Substitutions in a minibinder against a DUF721 domain-containing protein

A phenylalanine on a helix stood at the heart of the site, with leucines and a valine nearby and acidic residues on either side. It belonged to the target, a DUF721 domain-containing protein from Gemmatimonadota. All structures and outcomes described here were computed, not measured by experiment.

Target sequence, possibly one domain of the protein: MLSGVLEDAGVLRQFERLGVLEAWPELVGERVADVTHARSVEDTTLVVEVRSSAWLMELDMMKGDFLQRVNQHAPETPMDRIVFVLAETE

Starting minibinder, 87 residues: SLVEELRRMIREARRLTAESEAPRGVRRALNNILDSIESIVERLARELEEGGEESEEEIMERLEGFKSLLERIIAFQYRMIEAERNQ

Predicted starting complex, target first:
């Protein structure tokens, strides 16, 4: 009984981590959302594409704040880090 | 039956994943989730037929929970597909 509850909750948590991708624009606000795209979740790392290299330094300085917002949104499935990568097309 | 309905939903979700243009990491995560759900559902289905440690009521409750989760997964997949087409 207890292991079944933990087992089912584990699967739910795996799926809920993907929900952060949809929530990203709300969590970071319009200005950041306009220049970013939450691309994927790799294990406990949220990978976010950035449209312009000009934004990379500023976003990197703010990532601790963004990580806190993400984890307040989904406290049962905390992320360990956010990685900003430059979008290839542009 | 509920088990057959779950099996159909799992097949649909796997098809949507296979046809998706979503990033490789997202597709891998979805497949891992579906593998876990399928493994648990098939074990519960065997327990319904052969008996086991859990009561029938407990098994049905867990299966209903997975139905709800699969509905959420499939809805997520359709939202991803719609977003890809609107770019």
């Amino acid at each position: 009984m207890l292991s079944g509850v933990l087992e089912d909750a584990g699967v739910l948590r795996q799926f809920e981590r993907l929900g952060v991708l949809e929530a990203w624009p709300e969590l970071v606000g319009e200005r950041v959302a306009d220049v970013t795209h939450a691309r994927s979740v790799e294990d406990t790392t949220l990978v976010v594409e950035v449209r312009s290299s000009a934004w990379l330094m500023e976003l990197d300085m703010m990532k601790g704040d963004f990580l806190q917002r993400v984890n307040q949104h989904a406290p049962e499935t905390p992320m360990d880090r956010i990685v900003f990568v430059l979008a290839e097309t542009e | 039956s509920l088990v057959e309905e779950l099996r159909r939903m799992i097949r649909e979700a796997r098809r949507l994943t296979a046809e998706s243009e979503a990033p490789r990491g997202v597709r891998r995560a979805l497949n891992n989730i579906l593998d876990s759900i399928e493994s648990i559902v098939e074990r519960l289905a065997r327990e319904l037929e052969e008996g086991g440690e859990e009561s029938e009521e407990e098994i049905m409750e867990r299966l209903e929970g997975f139905k709800s989760l699969l509905e959420r997964i499939i809805a997520f997949q359709y939202r991803m597909i719609e977003a890809e087409r609107n770019q």

That phenylalanine, F15, was surrounded by I33 from the binder's second helix and L69, R72, I73 and F76 from its third. Binder arginines R43, R62, R72 and R79 formed salt bridges along the target's acidic residues E7, D8, E16 and E22. Each step changed the template, meaning the best design so far, and was judged against it.

1. G25→Y gave a better binder by prediction. The glycine, in a binder loop, had made no steady contact with the target. Tyrosine lay against target L21 and S40 and formed a hydrogen bond to the backbone of V41, so the gain probably came from extending the interface onto this surface. The variant became the template.

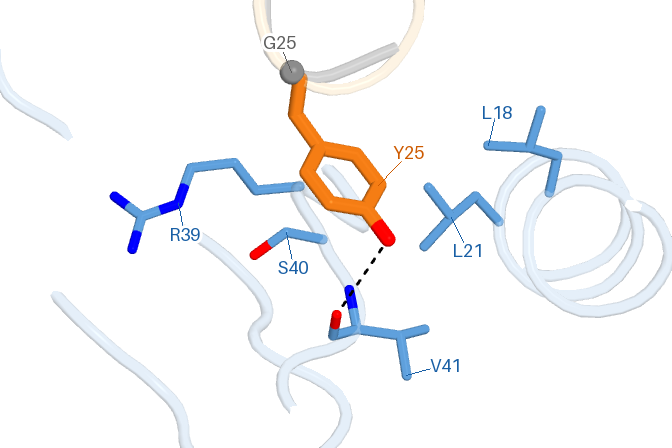
G25→Y near target L21, S40 and V41, with the old binder laid onto the new pose, the old side chain gray, the new one orange and target residues blue. Throughout, dashed lines are the polar contacts of just the one model drawn; the description keeps to bonds found in a majority of the models.

2. The R62→M variant was predicted to bind the target far worse. On the binder's third helix, arginine had rested on target G4 and paired with E7 and D8. Methionine still reached G4 but had no charge to offer the acids, which likely explained much of the drop. The binder also lost the Y25 hydrogen bond and the R79 salt bridge. R62 was kept.

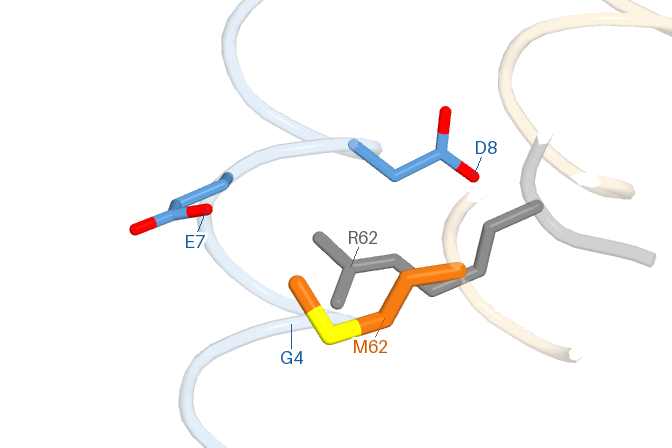
R62→M beside target G4, E7 and D8.

3. I33→N rendered the binder far less sticky toward the target in the model. Isoleucine had reached from the second helix to target Q14 and F15. The variant could not be placed reliably, so its contacts were unknown, but a polar amide would plausibly be costly to bury beside an aromatic ring. The template stayed as it was.

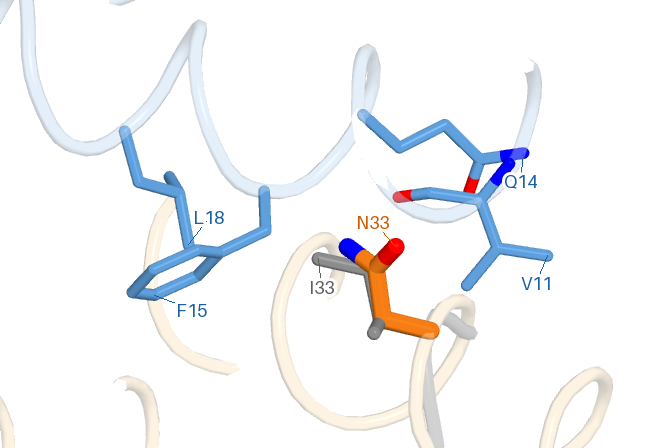
I33→N near target V11, Q14, F15 and L18, with the variant laid onto the earlier design's pose.

4. The R79→G variant's affinity was estimated to be lower than the template's. This third-helix arginine had formed a salt bridge with target E22, whereas glycine made no lasting contact. Binder Y25 lost its hold on target S40 and V41 and met H37, while binder F66 and M80 picked up target V11 and E22, respectively. Both the missing charge pair and glycine's tendency to loosen helices may have contributed. R79 was retained.

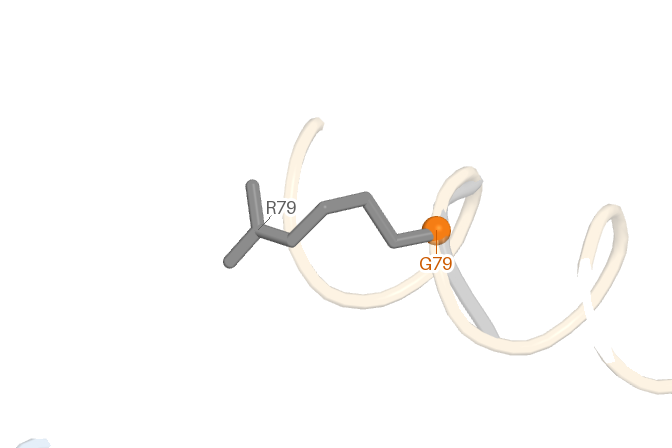
R79→G, with the old binder laid onto the new pose and no target residue close enough to be drawn.

5. Given Y25→L/I33→Y/I37→L/R43→Q, the model expected greatly diminished binding. In the template, loop residue Y25 had met target L21, S40 and V41. Along the second helix, I33 had touched target Q14 and F15, I37 had covered target V11, and R43 had paired with target E7. No dependable arrangement emerged for the variant, so the loss could not be traced to any one substitution. None was carried forward.

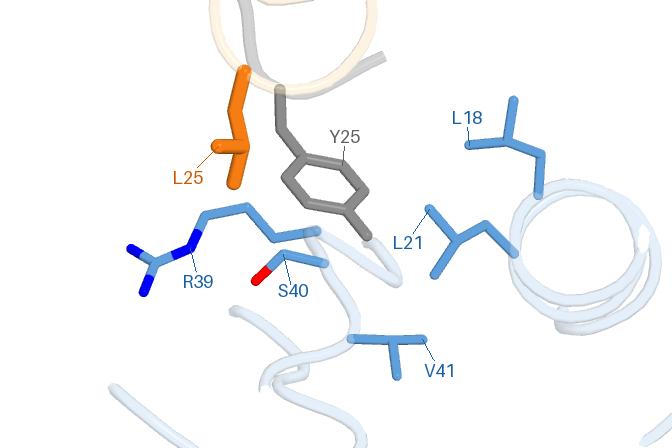
Y25→L near target L21, S40 and V41, with the variant laid onto the earlier design's pose.

6. Y25→W/A29→I/I33→V/F66→L made for a much worse predicted binder. In the loop, tryptophan spread over target L18, L21, R39 and S40, bonding to the backbone of R39 instead of V41. On the second helix, I29 and V33 kept their predecessors' partners. On the third, L66 only grazed target D8, where phenylalanine had rested, and binder R72 came off target F15. Looser packing there may have outweighed the broader loop contact, though no substitution was tested alone. The set was dropped.

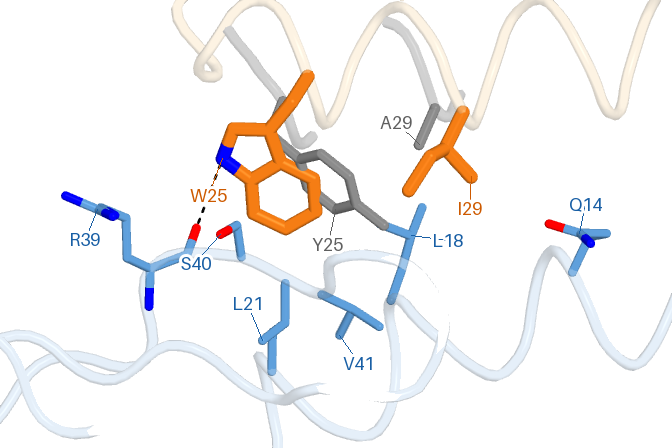
Y25→W and A29→I among target Q14, L18, L21, R39 and S40.

7. The F66→Y variant bound the target far worse in the calculation. Tyrosine kept this third-helix position against target D8 and even added a hydrogen bond to it. Elsewhere, however, binder Y25 let go of target S40 and V41, and binder R79 parted from target E22. Accommodating the hydroxyl may have shifted the whole binder, a reason to look beyond any newly formed bond. F66 stayed.

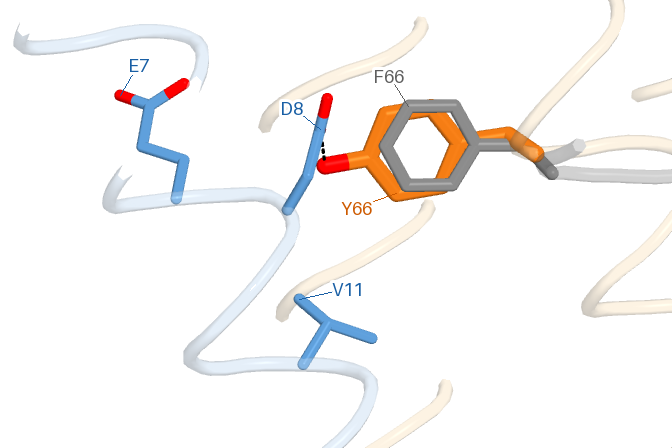
F66→Y beside target E7, D8 and V11.

8. V26→E/F66→H/L69→Y/F76→Y left the modelled binder much less sticky toward the target. Loop residue V26 had only brushed target L18 and L21. On the third helix, F66 had met target D8, L69 target L12 and F15, and F76 target F15, L18 and E22. The variant's position on the target was uncertain. Every substitution added polarity against a largely hydrophobic surface, a plausible cause, but their effects could not be separated. The template was unchanged.

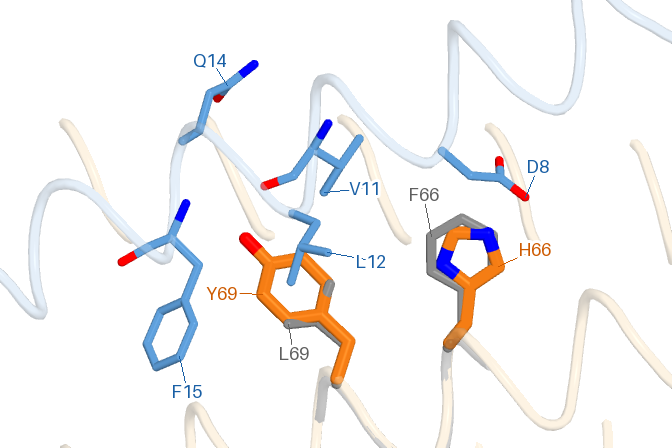
L69→Y and F66→H near target D8, V11, L12 and F15, with the variant laid onto the earlier design's pose.

9. The I40→Y variant's affinity was estimated to be far below the template's. Isoleucine on the second helix had leaned on target E7, and tyrosine reached V11 as well. Meanwhile binder R62 lost its salt bridge to target D8, and binder Y25 lost target S40 and V41. The larger ring probably crowded this part of the interface, costing more than its extra contact returned. I40 was kept.

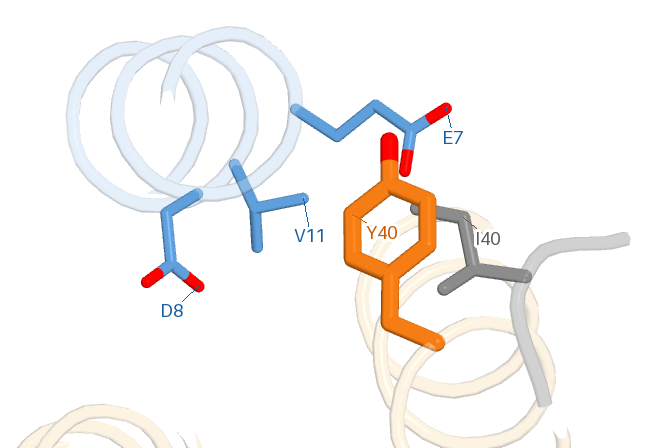
I40→Y beside target E7, D8 and V11.

10. Given P23→L, the model expected improved binding. The loop proline had scarcely reached target H37, and leucine made no stable contact at all. Binder Y25 moved from target L21, S40 and V41 onto R39, and binder S36 gained target V11. These contacts did not clearly explain the improvement, although replacing a rigid proline may have let the loop settle differently. L23 joined Y25 in the template.

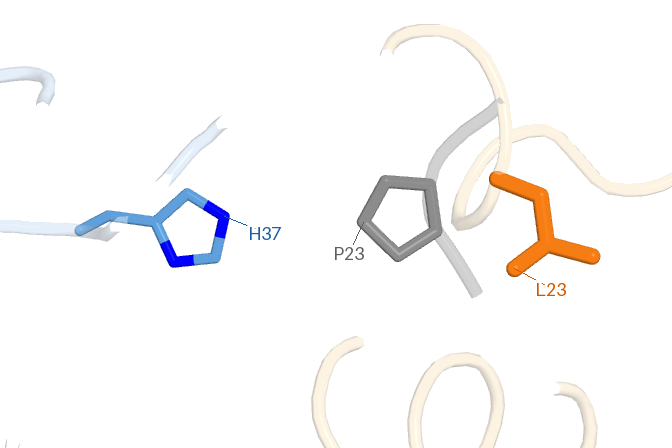
P23→L near target H37.

11. V26→I/R46→E/A75→E/E84→Y produced a better binder, as computed. In the loop, valine had only skimmed target L18, L21, R39 and S40, while the slightly larger isoleucine settled against L21 and S40. The other substitutions, on the second and third helices, had no steady target contact before or after. Closer loop packing was the most visible explanation, but changes in charge or helix stability could also have helped. All four entered the template.

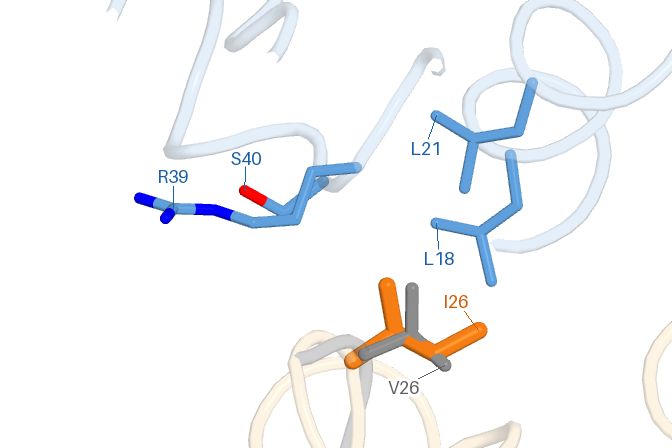
V26→I among target L18, L21, R39 and S40.

12. The L69→I variant was predicted to bind about the same. Leucine on the third helix had touched target L12 and F15, and its isomer kept only L12. Binder F66 also took over from S36 at target V11. With other binder residues still around target F15, this change in hydrophobic shape seemed tolerable. The template kept L69.

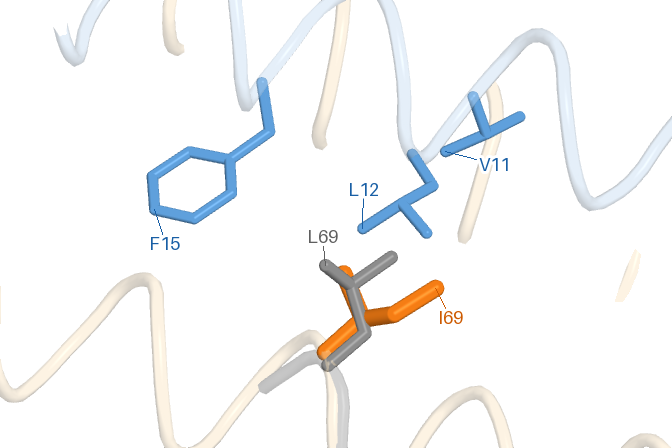
L69→I beside target V11, L12 and F15.

13. R62→E rendered the binder less sticky toward the target, according to the prediction. Glutamate gave up the salt bridges to target E7 and D8 and placed a negative charge near D8. Binder S36 and L69 also lost target V11 and L12, respectively. Together with the methionine result, this suggested that the acidic patch favored a positive partner here, though the contacts did not explain why reversing the charge cost less than removing it had on an earlier template. R62 remained.

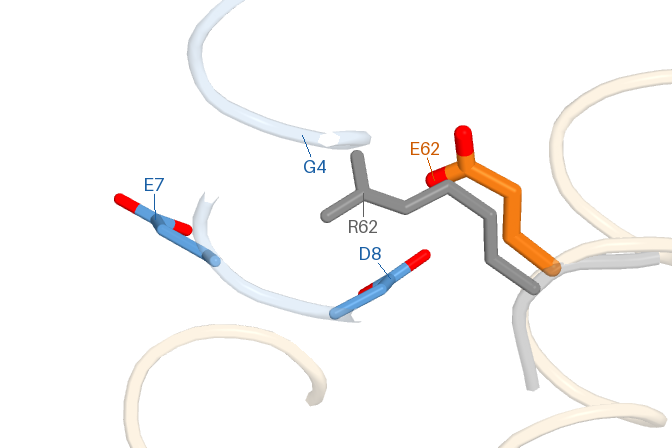
R62→E beside target G4, E7 and D8.

14. The R43→Y variant's estimated affinity was close to the template's. The second-helix arginine had formed a salt bridge with target E7, and tyrosine found no steady partner. This bridge appeared dispensable, perhaps because binder R62 already engaged the same acid. With no gain, the substitution was not adopted.

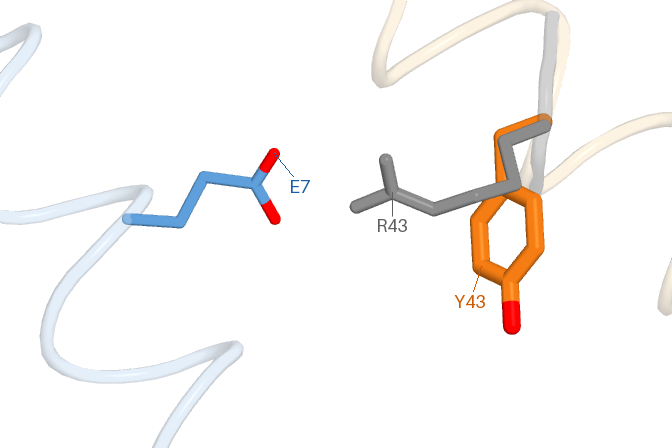
R43→Y near target E7.

15. Given I40→V, the model expected essentially unaltered binding. Valine, one carbon smaller, still rested on target E7 from the second helix, and binder F66 gained contact with target V11. The position seemed to accept a little trimming far more readily than the bulk of tyrosine. I40 stayed in the template.

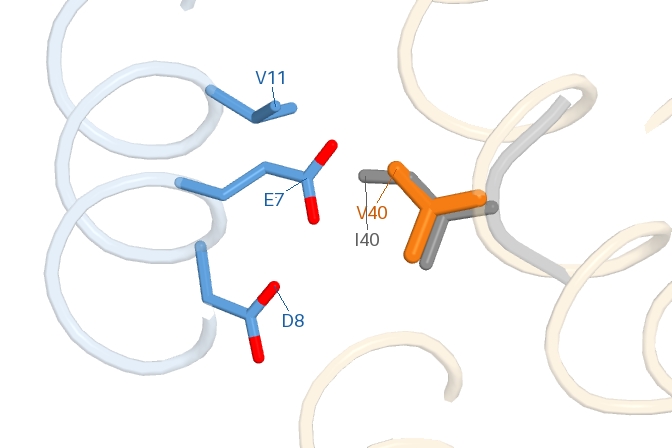
I40→V beside target E7, D8 and V11.

16. I37→M was predicted to be a roughly neutral change. Methionine covered target V11 from the second helix, as isoleucine had, while binder F66 and L69 gained contact with that valine and binder S36 lost it. A flexible hydrophobic side chain apparently served about as well as a branched one. The template kept I37.

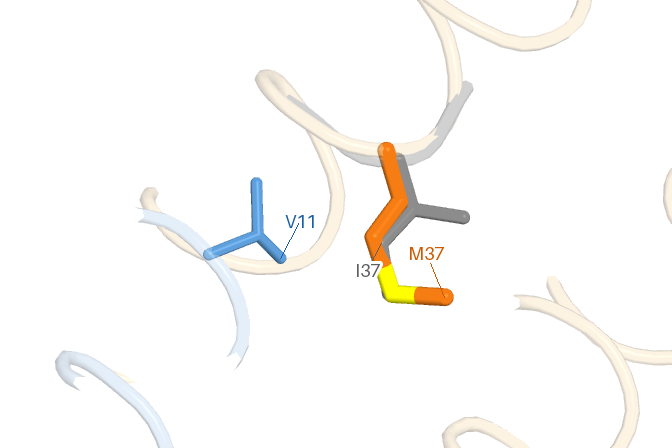
I37→M beside target V11.

The best design was the template from step 11, carrying P23→L/G25→Y/V26→I/R46→E/A75→E/E84→Y. It was predicted to bind far better than the starting design, and its interface was modelled with confidence.

Final sequence: SLVEELRRMIREARRLTAESEALRYIRRALNNILDSIESIVERLAEELEEGGEESEEEIMERLEGFKSLLERIIEFQYRMIEAYRNQ

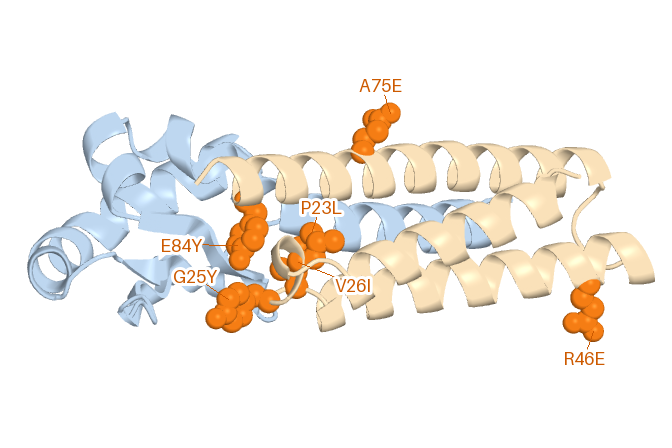
The final complex, with the target pale blue, the binder pale orange and the side chains that differ from the start as orange spheres.

For this target, the predictions favored a hydrophobic center, with binder I33, L69, I73 and F76 around target F15, binder L30 on target L18 and binder I37 on target V11. At the acidic flanks they favored arginine at binder position 62, facing target E7 and D8, and at 79, facing target E22, whereas the binder's R43 was replaceable. Every improving step involved the binder's loop, which ended with leucine at 23, tyrosine at 25 on target R39, and isoleucine at 26 on target L21 and S40, the last tested only alongside other substitutions.

The predictions tolerated similar hydrophobic side chains at binder positions 37, 40 and 69. They disfavored polar asparagine at 33, bulky tyrosine at 40, an added hydroxyl on F66 and the loss of arginine at 62 or 79, even where such a change created new contacts.